# Mutating an antibody Fv against the ParE toxin

The target is the ParE toxin of the parDE type II toxin-antitoxin system from Betaproteobacteria.

Target sequence: MAISTTDLLQRAIAFHLRKPGAQQPAADLSGPATAGGFDYIVLRNLGGVLAVYHVMTHSRTLKRLRRWPKAVE

Starting Fv, numbered sequentially along each chain: VH: QVQLVQSGAEVKKPGSSVKVSCKASGGDYSNGNISWVRQAPGQGLEYLGWIYLNFDFAKYNEKFKGRVTITADKSTSTAYMELSSLRSEDTAVYYCARTSYRKKSGGAFAYWGQGTMVTVSS VL: DVVMTQSPLSLPVTLGQPASISCRSSQSLTDGNGNNYLYWFQQRPGQSPRRLIYKGSERDSGVPDRFSGSGSGTDFTLKISRVEAEDVGVYYCMQALSLPYTFGQGTKLEIK

A model of the two together, with the target as the first chain:
């Protein structure tokens, strides 16, 4: 059974909020993105991008990125 | 330039369904969403839900759960909103709108479609 | 749901005079970093809504500088410094902090 986009987004939010002082993502600004043939989950609020996760092609697990394609911003 | 073009006006009987389309052109659609909002004659605006075009990932206003379905066709860059079990109070102009992720002028409902009048009458 | 309350609902104004529209929310729209999840829209007669203000106070591209937004927390204001004939229409505030997004009732601006 493939992991849904809803499940991936919820996991990304949970991972993000584990960090002390993490800012709350905004619901309508956070969600999936595609760049260069790869899938991402982007967490944003009105202050900008908070975190970007790469959706691994095979496992469909999330990897938090330190840097990301400008196209997902 | 982003453009949202909606399907034409509809007249429907109570109990039936309506499906409104919103075709996006210009800009990058893969990383954006389309929201749906309605406005009854002489009244204010009401949010229905949204979808990401490229991912068929939607969220709904709970008030409409079970009656509204929002879908997308990636190949045509078109979002659809279907409202079932229509009642006279569903008579409204239905709008699609797009969120912008740009740092300047970003956020909800930065671009709007022209609206689609749906009239529900016996 | 967050309740958004606008006042006044009807706003007759003389050309060239200022106008002010209030929007109050049932809960704070300001996050812990000072972002205001409050938008203002203008709907001219027979047209789709147009966004004027985002983040409570930021003007959208192409919006004249006679429009300004201010406020935080639960109280926000849209001001027009000098009303022009083209400003006739209905103005809505909207919160985007929590789903479902909700709008104020609208303020109908008319020229006296």
């Amino acid at each position: 059974m493939a992991i849904s986009t809803t499940d991936l987004l919820q996991r990304a939010i949970a991972f993000h909020l584990r960090k002390p002082g993490a800012q709350q993502p905004a619901a309508d600004l956070s969600g999936p993105a595609t760049a260069g043939g790869f899938d991402y989950i982007v967490l944003r609020n009105l202050g900008g991008v908070l975190a970007v996760y790469h959706v691994m092609t095979h496992s469909r697990t999330l990897k938090r990125l330190r840097r990301w394609p400008k196209a997902v911003e | 330039q982003v453009q949202l073009v909606q399907s034409g006006a509809e007249v429907k009987k109570p109990g039936s369904s309506v499906k409104v389309s919103c075709k996006a052109s210009g800009g990058d659609y893969s990383n954006g969403n389309i929201s749906w909002v309605r406005q009854a004659p002489g009244q204010g605006l009401e949010y229905l839900g949204w979808i990401y075009l490229n991912f068929d990932f939607a969220k709904y206003n709970e008030k409409f759960k079970g009656r509204v379905t929002i879908t997308a066709d990636k190949s045509t860059s078109t979002a659809y909103m279907e409202l079932s079990s229509l009642r006279s109070e569903d008579t409204a102009v239905y709008y699609c709108a797009r969120t912008s992720y740009r740092k300047k002028s970003g956020g909800a409902f930065a671009y709007w479609g022209q609206g689609t009048m749906v009239t529900v009458s016996s | 749901d967050v309740v958004m309350t606008q006042s006044p609902l009807s706003l007759p104004v003389t050309l060239g005079q200022p106008a002010s529209i209030s929007c109050r929310s049932s809960q704070s729209l300001t996050d812990g970093n000072g972002n205001n999840y409050l938008y203002w829209f203008q709907q001219r007669p027979g047209q789709s809504p147009r966004r004027l203000i985002y983040k409570g106070s930021e003007r959208d591209s192409g919006v004249p500088d006679r429009f300004s937004g201010s406020g935080s927390g639960t109280d926000f204001t849209l001001k027009i410094s000098r009303v022009e004939a083209e400003d006739v229409g209905v103005y809505y505030c909207m919160q985007a902090l929590s789903l479902p997004y909700t709008f104020g009732q609208g303020t109908k601006l008319e020229i006296k």

All structures and binding effects are computed rather than measured, and may be mistaken.

## VH G107Y

VH G107, in CDR-H3, only grazes target L29. The prediction for G107Y is a probable wash, so the starting Fv remains the template. Tyrosine rests against target L29 and L46, but these contacts bring no evident gain.

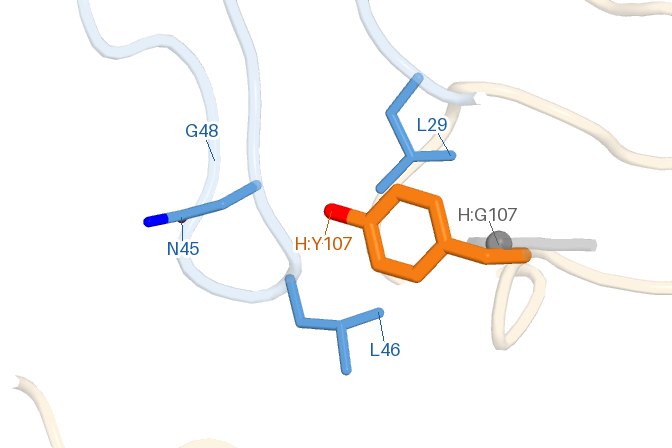
VH G107Y, with the old residue gray, the new one orange and target L29, N45, L46 and G48 blue. The close-ups each come from a single predicted structure, whose polar contacts are dashed; a bond that most other predictions lack is treated as absent in the text.

## VH Y101E

VH Y101, in CDR-H3, lies against target L29 and R44. The computed call on Y101E is unfavorable, and tyrosine stays. The complex cannot be modelled reliably. Glutamate might pair with the arginine, but probably cannot replace a ring beside the leucine.

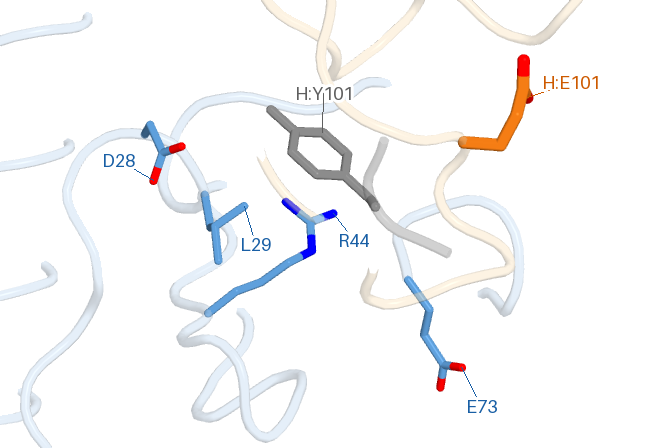
VH Y101E laid onto the template's pose, with target D28, L29, R44 and E73.

## VH Y101H

The same tyrosine, over target L29 and R44, now becomes histidine. Carrying Y101H, the Fv is predicted to bind like the template, which is unchanged. Histidine keeps both contacts and hydrogen-bonds to R44, suggesting that a flat ring is what matters.

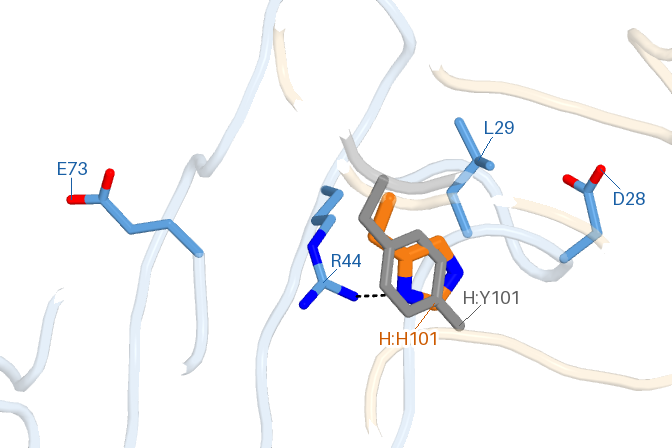
VH Y101H beside target D28, L29, R44 and E73.

## VH G106I

VH G106, in CDR-H3, makes no lasting contact with the target. With G106I, predicted affinity increases greatly, and this variant becomes the template. Isoleucine meets target L46, and covering that loop leucine plausibly outweighs the loss of a hydrogen bond between VL N33 and target Q23.

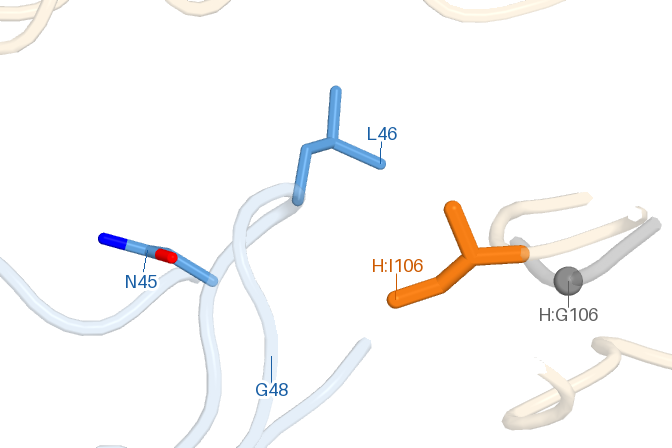
VH G106I beside target N45, L46 and G48.

## VH F55A

VH F55, in CDR-H2, covers P32, A33 and T34 on a target strand. The F55A mutant should bind about as the template does, and is not kept. Alanine reaches only P32, so the ring's wider coverage seems to contribute little.

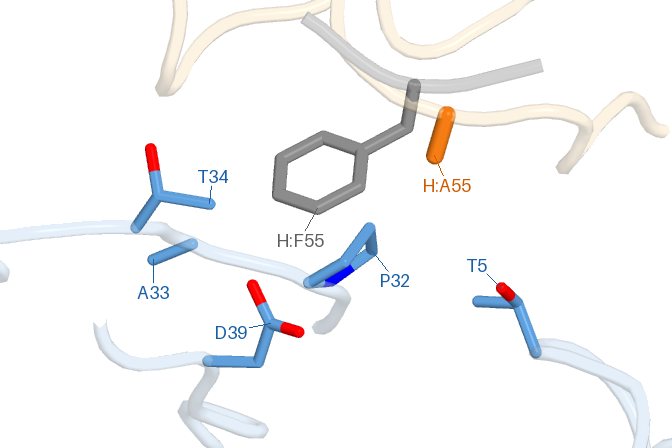
VH F55A beside target T5, P32, A33, T34 and D39.

## VH I106T

VH I106 sits against target L46. I106T is a predicted loser for binding, so isoleucine stays. Threonine hardly reaches the leucine; though also beta-branched, it is probably too short and polar to bury it.

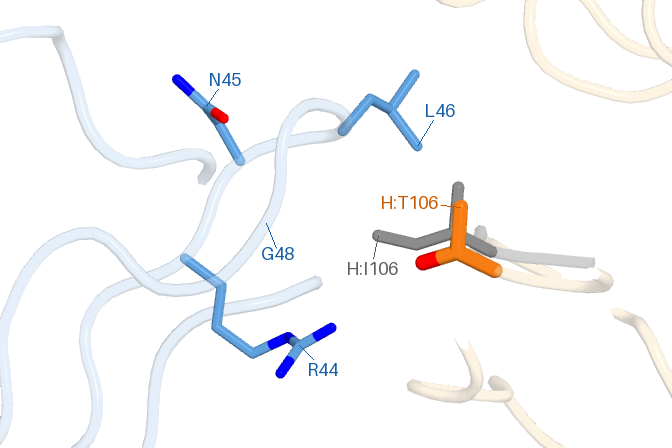
VH I106T beside target R44, N45, L46 and G48.

## VL K55N

VL K55, in CDR-L2, contacts target L46 and hydrogen-bonds to its backbone. K55N is modelled as a probable wash, leaving the template unchanged. Asparagine keeps the packing without the hydrogen bond, which therefore appears dispensable.

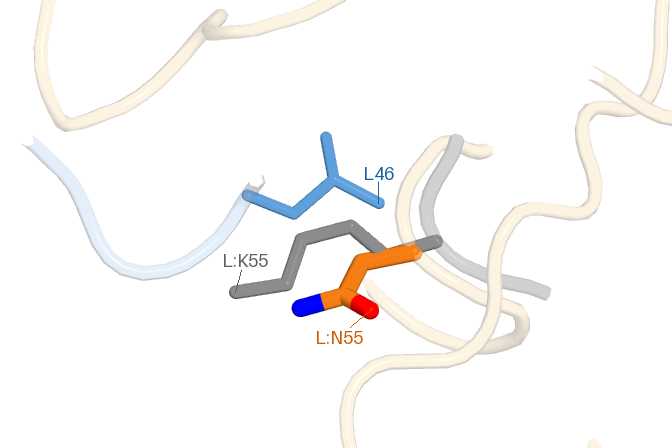
VL K55N beside target L46.

## VL N35Y

VL N35, in CDR-L1, also touches target L46. When N35Y is evaluated for binding, the predicted call is favorable, and it joins the template. Tyrosine spreads across target N45, L46 and G47, and this broader cover of the loop likely explains the gain. Elsewhere, VH N33 loses its hydrogen bond to the backbone of target D28.

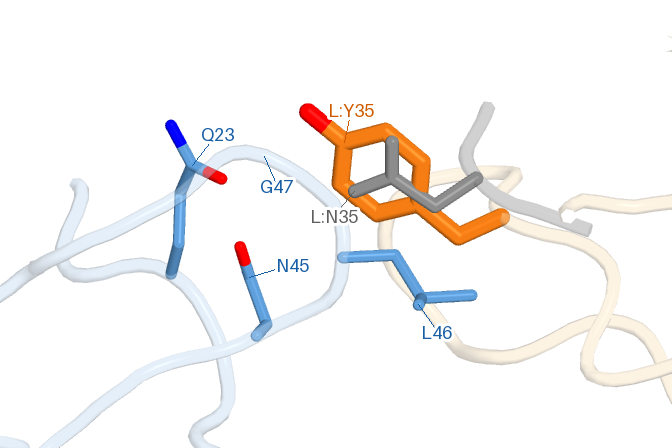
VL N35Y beside target Q23, N45, L46 and G47.

## VH N33G + VH I106G + VL Y35N

VH N33, in CDR-H1, now only brushes target D28, while VH I106 meets target L46 and VL Y35 spans N45 to G47. Carrying these mutations, the Fv is expected to bind far worse than the template, which stands. No dependable pose emerges. Undoing both earlier gains around L46 is the likely cause, though no mutation's share can be separated.

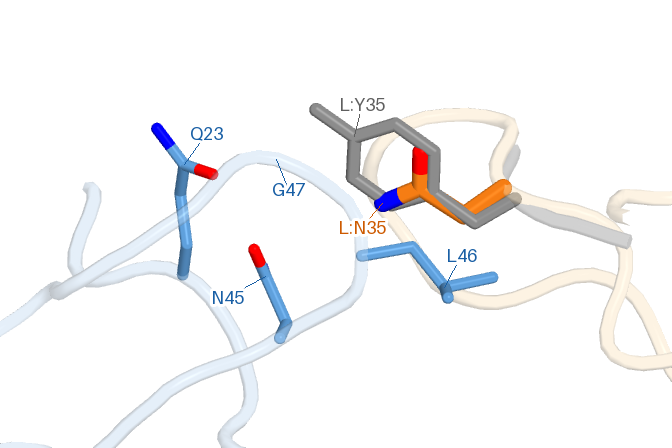
VL Y35N beside target Q23, N45, L46 and G47.

## VH N31D + VH F57I + VL Y101G

VH N31 (CDR-H1) touches target A33 and hydrogen-bonds to the backbones of T34 and A71. VH F57 (CDR-H2) contacts target T5, L9 and P32, and VL Y101 (CDR-L3) touches and hydrogen-bonds to target D28. As a result of the combination, predicted affinity decreases sharply, and the template is retained.

VH D31 loses the bond to target A71, VH I57 reaches only target T5 and T6, and VL G101 lets go of the target. VH Y52 gains a backbone hydrogen bond to target S30, and VH F55 trades target A33 for T5. Any of the losses could be responsible.

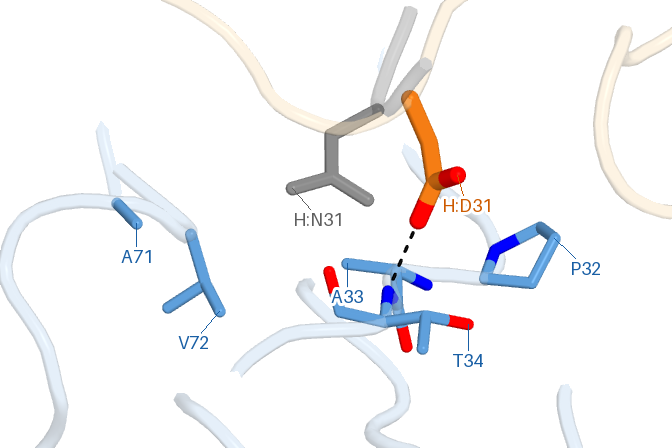
VH N31D beside target P32, A33, T34, A71 and V72.

## VL N36V

VL N36, in CDR-L1, has only marginal contact with target L46. The N36V mutant is expected to bind more avidly than the template, and replaces it. Valine's contact is equally marginal, so it does not explain the gain. Elsewhere, VH W50 meets target D28 and VH Y52 hydrogen-bonds to the backbone of target S30, suggesting an indirect effect on how the Fv sits.

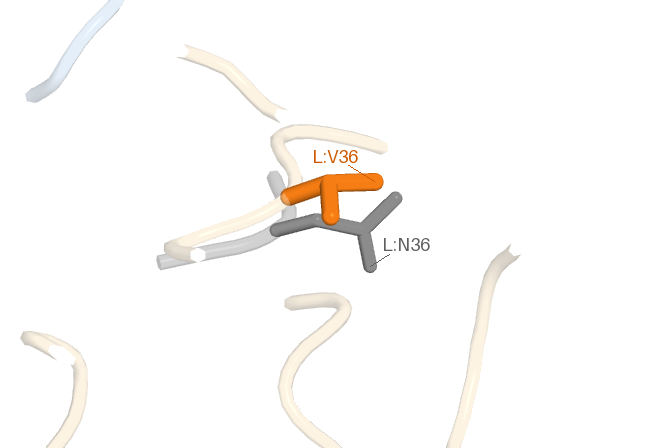
VL N36V, with no target residue near enough to draw.

## VH Y52W + VH I106G + VL Y37F

VH Y52 (CDR-H2) bonds to the backbone of target S30 and lies on G31 and P32. VH I106 contacts target L46, and VL Y37 (CDR-L1) contacts target A26 and L46. The combination is a heavy loser in predicted binding and is dropped. Its placement on the target is uncertain. Losing the isoleucine probably hurts, but the aromatic swaps may as well.

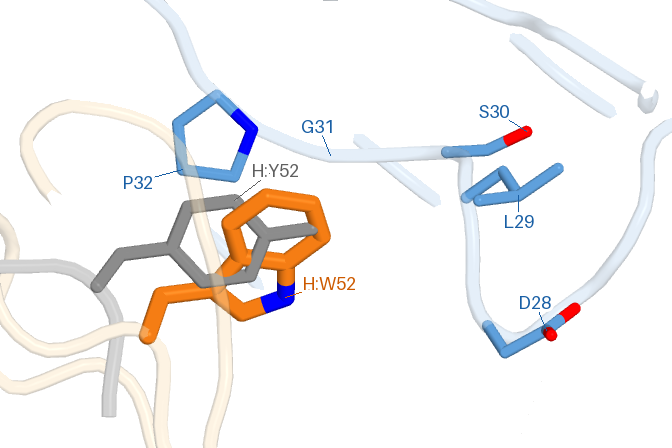
VH Y52W beside target D28, L29, S30, G31 and P32.

## VH N33Q + VH Y101F + VL Y101K

VH N33 grazes target D28, VH Y101 covers target L29 and R44, and VL Y101 touches and hydrogen-bonds to target D28. The prediction is a probable improvement, and all three mutations enter the template.

The longer VH Q33 hydrogen-bonds to the backbone of target D28, VL K101 forms a salt bridge with its carboxylate, and VH W50 also hydrogen-bonds to it. VH F101 keeps the ring contacts. Meanwhile, VH F57 gains target L9 and VH N54 loses target T34. Better pairing of the aspartate is a plausible reason, although no single mutation can be credited.

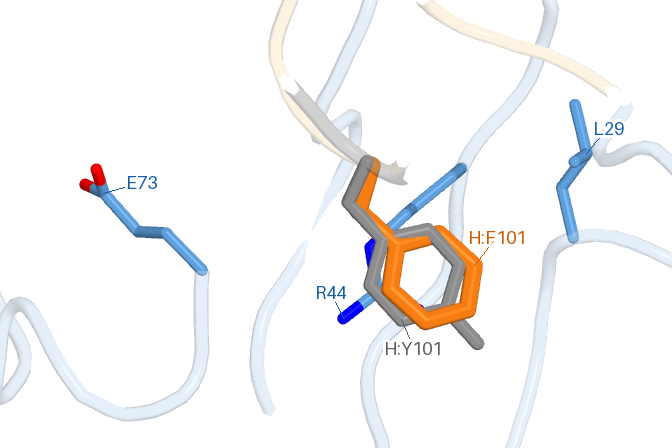
VH Y101F beside target L29, R44 and E73.

## VL V36T

VL V36 scarcely contacts target L46. The computed call on V36T is neutral, and valine stays. Threonine makes just as little contact. Both are beta-branched, unlike the original asparagine, so local loop shape may matter more than polarity.

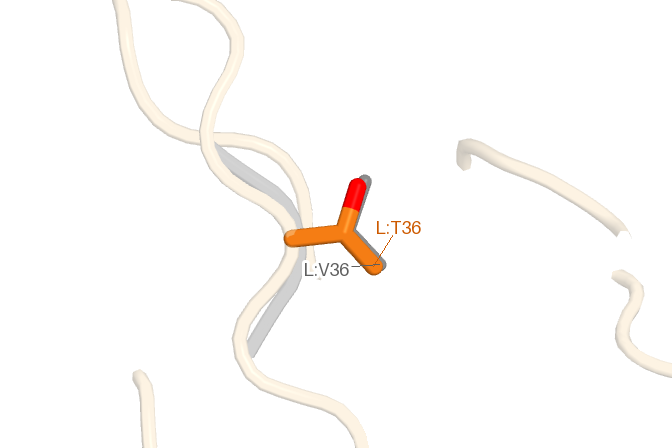
VL V36T, with no target residue near enough to draw.

## VH F57T + VH I106F + VL V36D

VH F57 spans target P32 and the helix residues T5, T6 and L9. VH I106 presses on target L46, which VL V36 only skims. Carrying these mutations, the Fv is predicted to bind worse than the template, and they are discarded.

VH F106 reaches target L29, N45, L46 and G48, and VH F55 gains target D39. However, VH T57 merely brushes the helix, and VL D36 still hardly touches L46. Lost helix packing, the new charge or the larger ring could each be the cost.

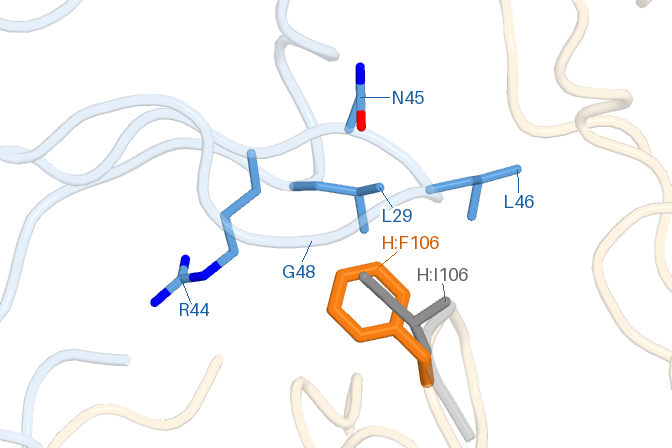
VH I106F beside target L29, R44, N45, L46 and G48.

## The resulting Fv

The best design carries VH N33Q + Y101F + G106I and VL N35Y + N36V + Y101K. It is predicted to bind far better than the starting Fv, through a confidently modelled interface.

Final sequences: VH: QVQLVQSGAEVKKPGSSVKVSCKASGGDYSNGQISWVRQAPGQGLEYLGWIYLNFDFAKYNEKFKGRVTITADKSTSTAYMELSSLRSEDTAVYYCARTSFRKKSIGAFAYWGQGTMVTVSS VL: DVVMTQSPLSLPVTLGQPASISCRSSQSLTDGNGYVYLYWFQQRPGQSPRRLIYKGSERDSGVPDRFSGSGSGTDFTLKISRVEAEDVGVYYCMQALSLPKTFGQGTKLEIK

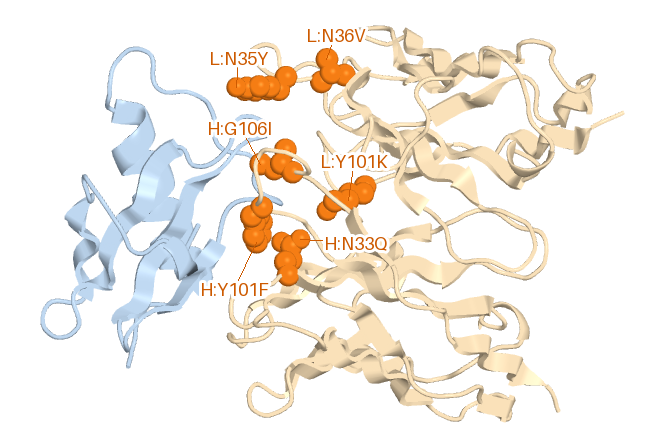
The final complex, with the target pale blue, the Fv pale orange and the mutated side chains as orange spheres.

The predictions favor covering target L46 and its loop, with hydrophobic isoleucine at VH 106 and tyrosine at VL 35, supported indirectly by a beta-branched residue at VL 36. Around target D28, they favor hydrogen-bond donors and a positive charge, supplied together by VH Q33, VH W50 and VL K101. Target L29 and R44 suit a ring at VH 101.

VH N31, VH Y52, VH F57 and VL Y37 are prudent to keep, although they are changed only in combinations, while VH 55 and VL 55 tolerate the smaller residues tried. The choices to avoid are glutamate at VH 101 and glycine or a small polar residue at VH 106.